A binder for this site on a bacterial DUF302 domain-containing protein has to satisfy two kinds of chemistry. A helix mixes polar side chains with small hydrophobic ones, while a nearby strand offers larger hydrophobic groups and exposed backbone. The problem is to cover the greasy surface without leaving buried polar atoms short of partners.

Target sequence: MTLGAYGQPRYGITKTLDGVSMDQAVAAVTQALAAEGFGILSEIDVQSTLKQKIDVSIGGYRILGACSPALAHQALSAEPGIGLLMPCNVVVAEEPEGIVVSIVDPVALFEPLRRDDLREFAEQVRGQLTRAMDTL

Starting minibinder, 83 residues: GPYDYDFKGLNSAQLAFAFAEVFAEQAEDTDDLSYAEYHYFNAKIQVEAVLGSDDEDDAKLARKLLEIYQKEIDKLKAKKAAQ

The two are predicted to dock like this:
Amino acid sequence: MTLGAYGQPRYGITKTLDGVSMDQAVAAVTQALAAEGFGILSEIDVQSTLKQKIDVSIGGYRILGACSPALAHQALSAEPGIGLLMPCNVVVAEEPEGIVVSIVDPVALFEPLRRDDLREFAEQVRGQLTRAMDTL
Amino acid sequence: GPYDYDFKGLNSAQLAFAFAEVFAEQAEDTDDLSYAEYHYFNAKIQVEAVLGSDDEDDAKLARKLLEIYQKEIDKLKAKKAAQ
């Protein structure tokens, strides 16, 4: 059983990498994010979890939590409840055309907060994430 | 900062090892157990990408570094659990 195509979610910044493995894609996005001050805080191996817990087979699908400690401190200082929207999730997933790397668009994510200061912050973070994704 | 290093001219394995070294140095430079674990986790991500290398010397180094980083992660987890 396979998932449908990943697509181009409007709440994400998405790119498909050719000629790399899942592990290589994870390392590459980690390198790109490190240049912008982000590191990987956590990882969920969805493929293994679904196989182990409910005996469902999907292609590779990993969710990484990307965090910039300085930006996290800034955001939490402005809005302690913003932890519900952090860290920045990164999806690395197998598809026939290659390896999808997709990271949340913080402008889309923070929009429900309706705060101009957080929107400006989210736009700055989106700039950093876009630069990182452009290097892939 | 540590991410200002010039990585031009490195192949993918050399780049992964360079980033792993930077992450490991960051882990060693902090007294915060959770930040140390976080940085070693990021170092581990880099060397895992080299395990499948066709270059035997690179794959061997990656396995050695992975063992080192995993031992450090396990020690940090044990210290955190004892607090």

All structures and outcomes here are computed, not measured in an assay. Residues belong to the binder unless marked as the target's.

## Round 1: Y38M

Y38, on helix 2, lies against target G39, I40 and L41 and hydrogen-bonds to the backbone of target G39 and C67. How is binding affected by Y38M?

Prediction: Negatively. No reliable pose emerges. Methionine lacks the ring and hydroxyl, which this design may depend on.

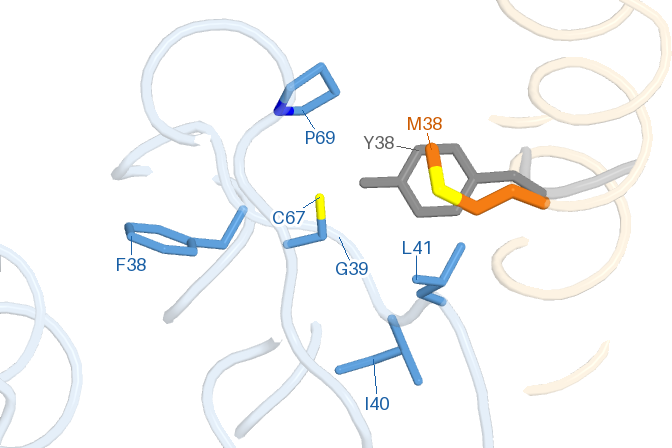
Y38M overlaid on the earlier pose, with the old side chain gray, the new one orange, and target residues including G39, I40 and L41 blue. Each close-up shows one of several predicted models, with close polar atoms joined by dashes; the description keeps to bonds found in a majority of the models.

## Round 2: Q46N

Q46, on helix 2, hydrogen-bonds to target Q31 and the backbone of target A27. What happens to binding with Q46N?

Prediction: It weakens. The binder's placement becomes uncertain. Asparagine keeps the amide but, one carbon shorter, may not reach both partners.

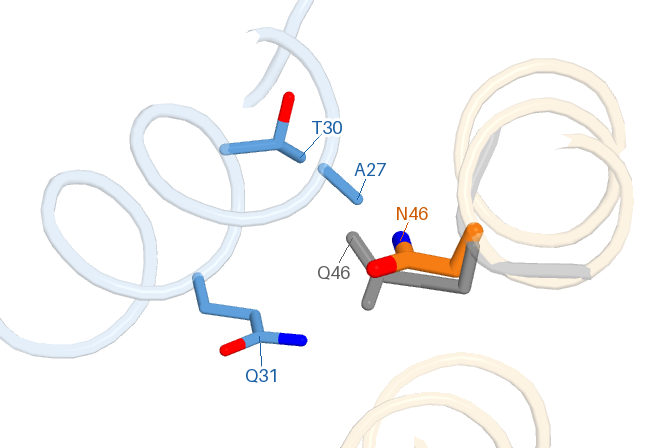
Q46N on the earlier pose, near target A27, T30 and Q31.

## Round 3: F19D

F19, on helix 1, rests against target Q31. What is the verdict on F19D?

Prediction: Unfavorable, with weaker binding. The complex is poorly defined. A small, charged aspartate probably cannot replace the ring's broad packing surface.

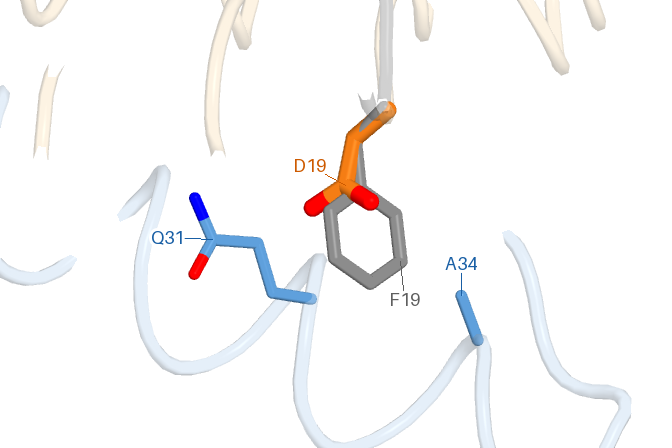
F19D on the earlier pose, near target Q31 and A34.

## Round 4: Q46M

Q46 bridges target A27 and Q31 with hydrogen bonds. Would Q46M give a better binder?

Prediction: No, a worse one, without a dependable pose. Methionine has similar reach but no amide. Together with Q46N, this suggests that both length and hydrogen bonding matter.

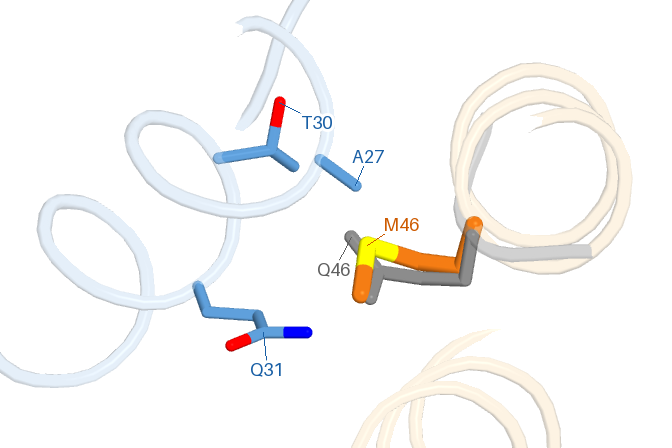
Q46M on the earlier pose, beside target A27, T30 and Q31.

## Round 5: H39L

H39, on helix 2, has no consistent contact with the target. If H39L were the only change, would binding stay the same?

Prediction: No, it would decrease. The pose becomes uncertain, and the contacts do not explain why.

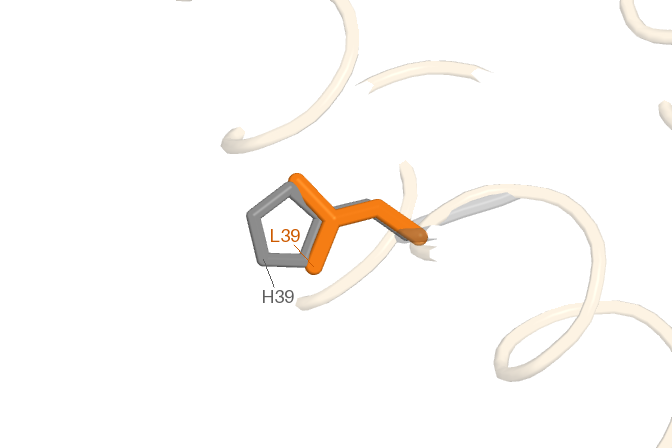
H39L on the earlier pose, with no target residue close enough to draw.

## Round 6: N42Q

N42, on helix 2, touches target G39 and hydrogen-bonds to the backbone of target I40. How does N42Q affect binding?

Prediction: Negatively. No clear binding arrangement appears. The extra carbon may push the amide out of line with the strand.

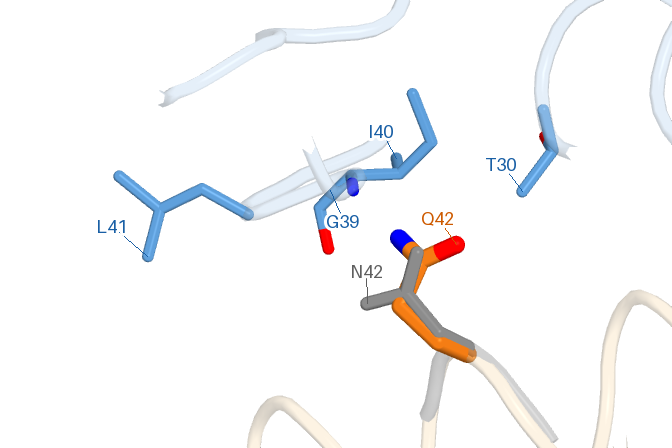
N42Q on the earlier pose, near target T30, G39 and I40.

## Round 7: F23I

F23, on helix 1, covers target T30 and A34. What happens to binding with F23I?

Prediction: It gets weaker. The binder cannot be placed reliably. The shorter, branched isoleucine probably spans this patch less well than a ring.

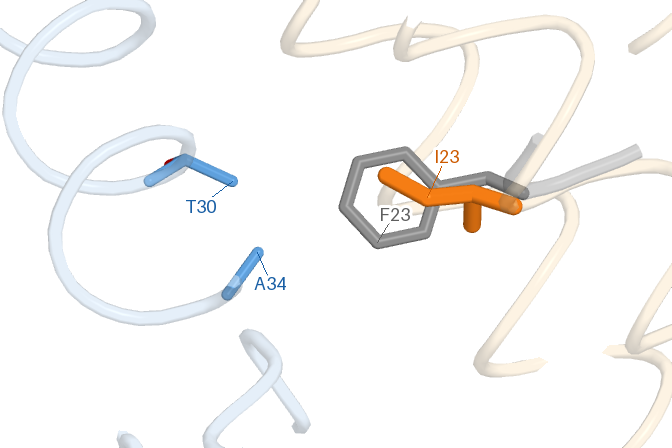
F23I on the earlier pose, beside target T30 and A34.

## Round 8: Y35L

Y35, on helix 2, leans on target P69. What is the verdict on Y35L?

Prediction: Unfavorable, with weaker binding and a doubtful pose. Aromatic rings stack well on proline, an interaction leucine is unlikely to match.

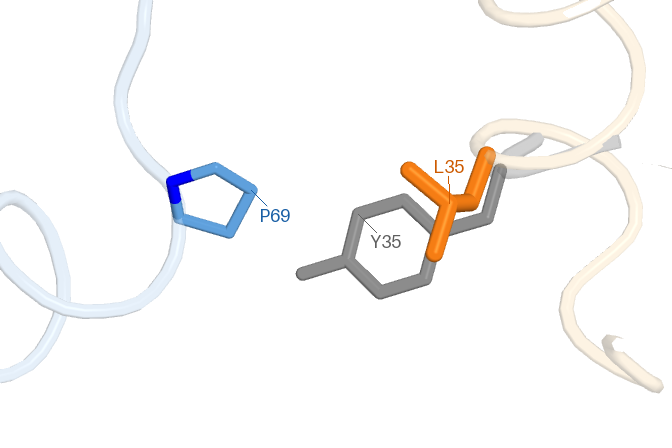
Y35L on the earlier pose, beside target P69.

## Round 9: Y35R

Y35R replaces the same ring beside target P69 with a long, positively charged side chain. Would it give a better binder?

Prediction: No, a worse one. The pose is again unresolved, which supports a preference for an aromatic ring here.

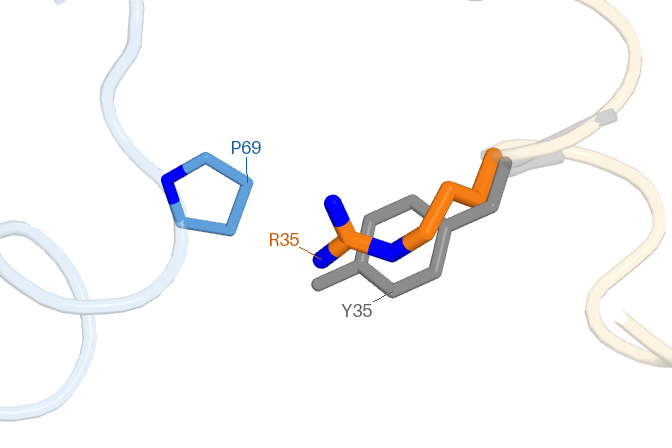
Y35R on the earlier pose, next to target P69.

## Round 10: E48Y

E48, on helix 2, only grazes target D23. With E48Y as the sole difference, would binding stay the same?

Prediction: No, it would decrease. No trustworthy pose results, and so faint an original contact does not explain the loss. The start remains the best design so far.

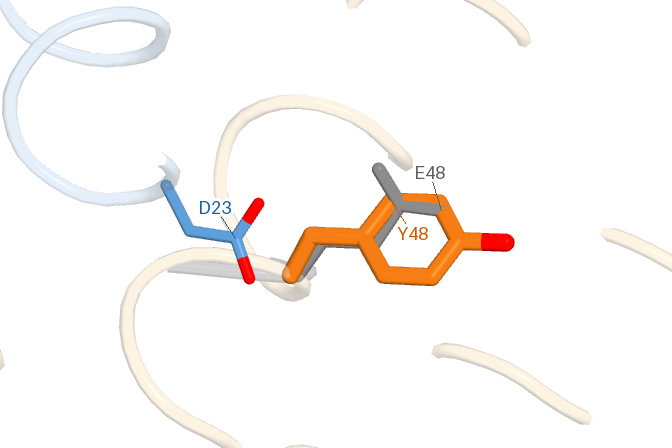
E48Y near target D23.

## Round 11: L15K

L15, on helix 1, touches target Q31. How is binding affected by L15K?

Prediction: Positively, by a large margin, making this the best design so far. K15 also touches target Q31, so the contacts alone do not explain the gain. Lysine may suit this polar helix by packing with its carbon chain while its charged tip stays in water.

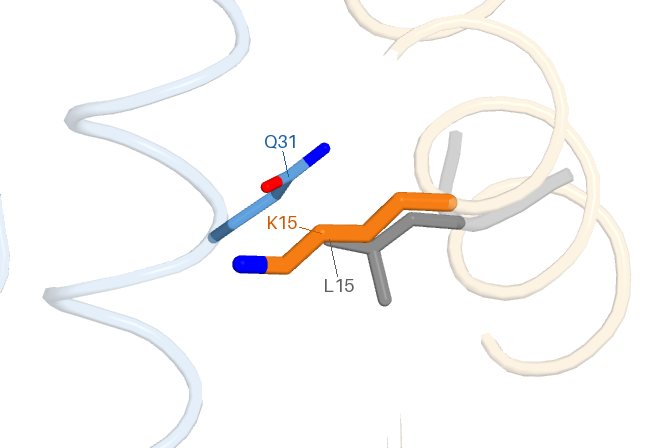
L15K beside target Q31.

## Round 12: F19E

In the L15K design, F19 still lies against target Q31. What happens to binding with F19E?

Prediction: It gets much weaker, with no settled pose. Glutamate loses out as aspartate does, suggesting that extra length cannot make an acid substitute for the ring.

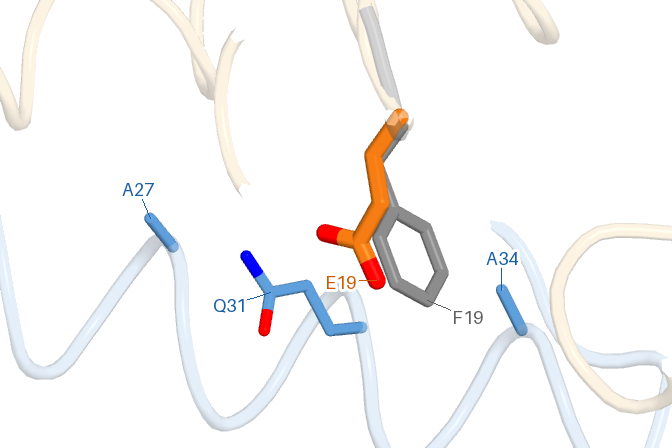
F19E on the earlier pose, near target A27, Q31 and A34.

## Round 13: A49L

A49, on helix 2, sits against target Q24. What is the verdict on A49L?

Prediction: Strongly unfavorable, with much weaker binding. The binder's position is unclear. Leucine probably needs more room than the target helix leaves.

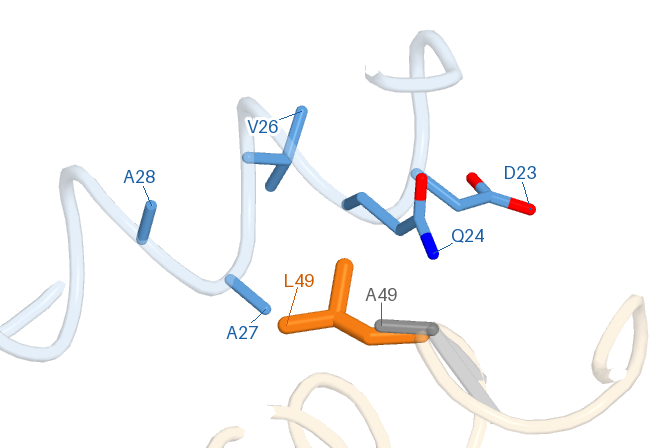
A49L on the earlier pose, near target D23, Q24 and A27.

## Round 14: Y38M with K15 present

Y38 now contacts target G39, I40 and L41, hydrogen-bonding only to the backbone of target G39. Would Y38M give a better binder in this setting?

Prediction: Yes, and L15K/Y38M becomes the best design so far. M38 touches target G39 and L41, while N42 gains contact with target T30 and A49 with target D23. Flexible methionine may let helix 2 settle closer. The contrast with round 1 suggests that this helps only once K15 supports the interface.

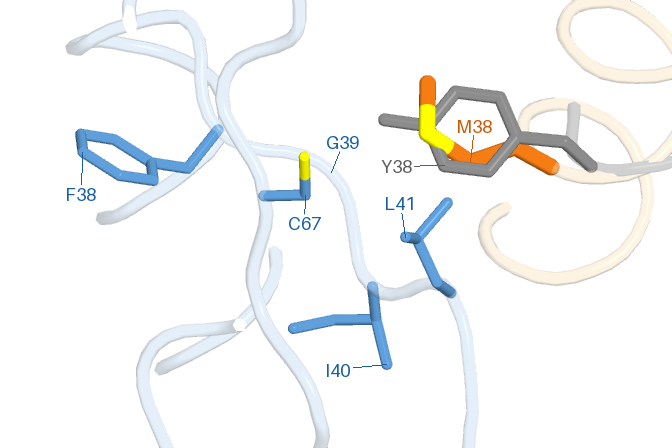
Y38M beside target G39, I40 and L41.

## Round 15: M38I

M38 spans target G39 and L41. If M38I were the only change, would binding hold steady?

Prediction: No, it would decrease. I38 keeps contact with target L41 but loses target G39, probably because it is shorter and branches near the backbone.

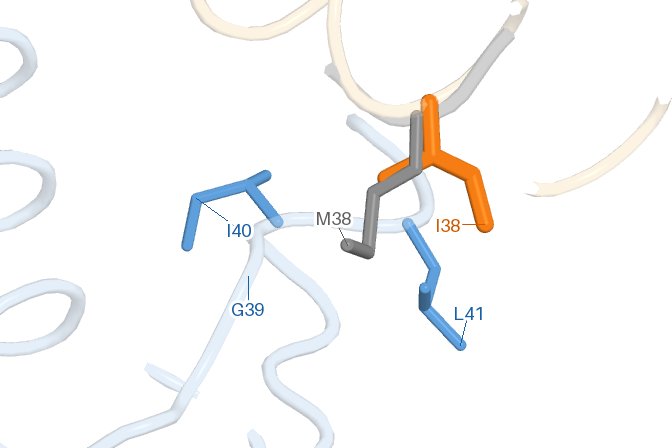
M38I near target G39, I40 and L41.

## Round 16: F19L

F19L swaps the ring against target Q31 for a smaller hydrophobic group. How does it affect binding?

Prediction: Negatively. L19 still touches target Q31, but Q46 loses its packing and hydrogen bond there, and F23 loses target T30. The ring may help hold these neighboring contacts in place.

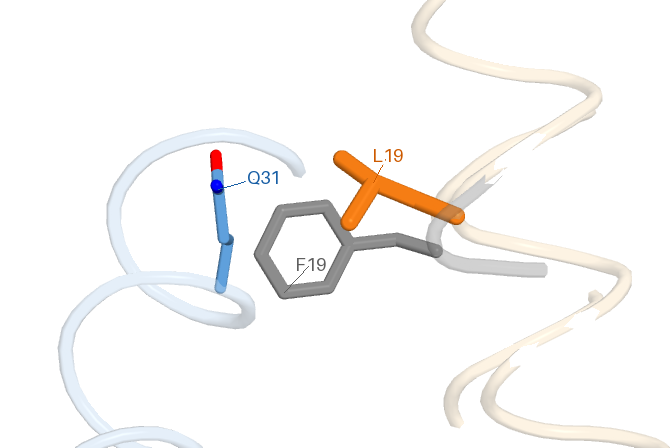
F19L beside target Q31.

## Round 17: S12I

S12, on helix 1, makes no lasting contact with the target. What happens to binding with S12I?

Prediction: It improves, and S12I/L15K/Y38M becomes the best design so far. I12 reaches target Q24, probably extending the interface by covering that glutamine's carbon chain.

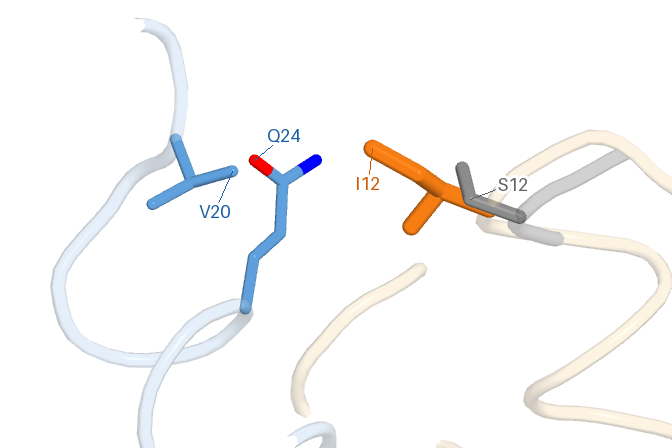
S12I near target V20 and Q24.

## Round 18: A49Y

A49, like I12, contacts target Q24. What is the verdict on A49Y?

Prediction: Unfavorable, with far weaker binding. Y49 touches target D23, Q24 and A27, but I12 loses its contact with target Q24. As with leucine, bulk here may wedge the helices apart, even though tyrosine touches more residues.

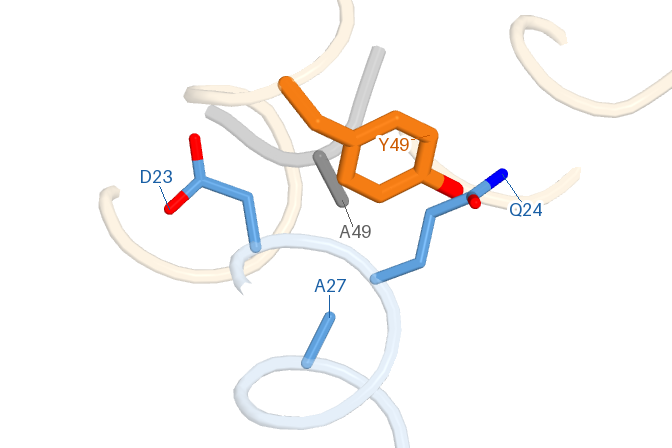
A49Y among target D23, Q24 and A27.

## Round 19: I45Y

I45, on helix 2, nestles among target V26, A27, T30 and I40. With I45Y as the only difference, would binding stay the same?

Prediction: No, it would fall sharply. Y45 keeps target V26 and I40 and hydrogen-bonds to target E43, but loses target A27 and T30. F41 also loses target S42. The new bond apparently cannot repay the poorer fit.

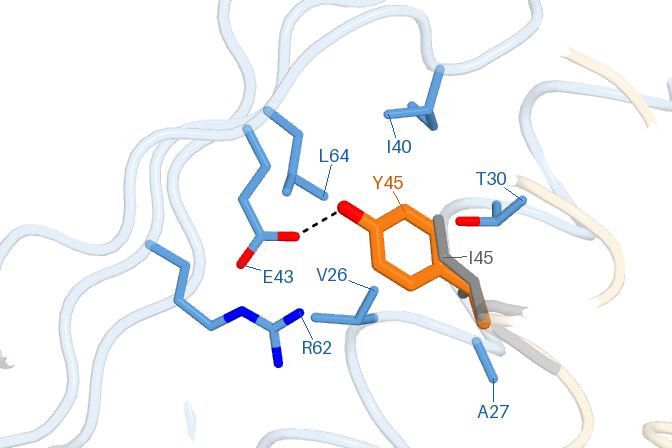
I45Y among target V26, A27, T30, I40 and E43.

## What this target wants

The best design overall is S12I/L15K/Y38M, predicted to bind far better than the start, with a confidently modelled interface.

Final sequence: GPYDYDFKGLNIAQKAFAFAEVFAEQAEDTDDLSYAEMHYFNAKIQVEAVLGSDDEDDAKLARKLLEIYQKEIDKLKAKKAAQ

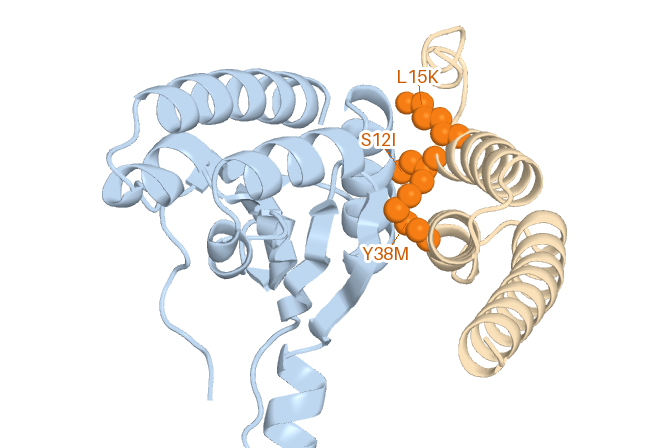
The final complex, with the target pale blue, the binder pale orange, and the side chains changed by S12I/L15K/Y38M as orange spheres.

The predictions favor closely fitted side chains along binder helix 2. I45 fills the hydrophobic space between the target's helix and strand, and a small A49 suits the close approach to target Q24. N42 and Q46 supply amides of suitable length for the backbone of target I40 and A27, with Q46 also bonding to target Q31. Aromatic rings are preferred at F19, F23 and Y35, facing target Q31, T30 with A34, and P69 respectively. Y3 and F41 also make contacts but are untested.

On helix 1, the predictions favor isoleucine at 12 and lysine at 15, although K15 is not among the final model's steady contacts. Methionine beats tyrosine at 38 only in the design carrying that lysine, so a mutation must be judged in its setting.

The predictions argue against added bulk at 45 or 49, acids at 19, removing the rings at 19, 23 or 35, resizing the amides at 42 or 46, and isoleucine at 38. H39L and E48Y also lower predicted binding, so positions with little target contact are not necessarily free to change.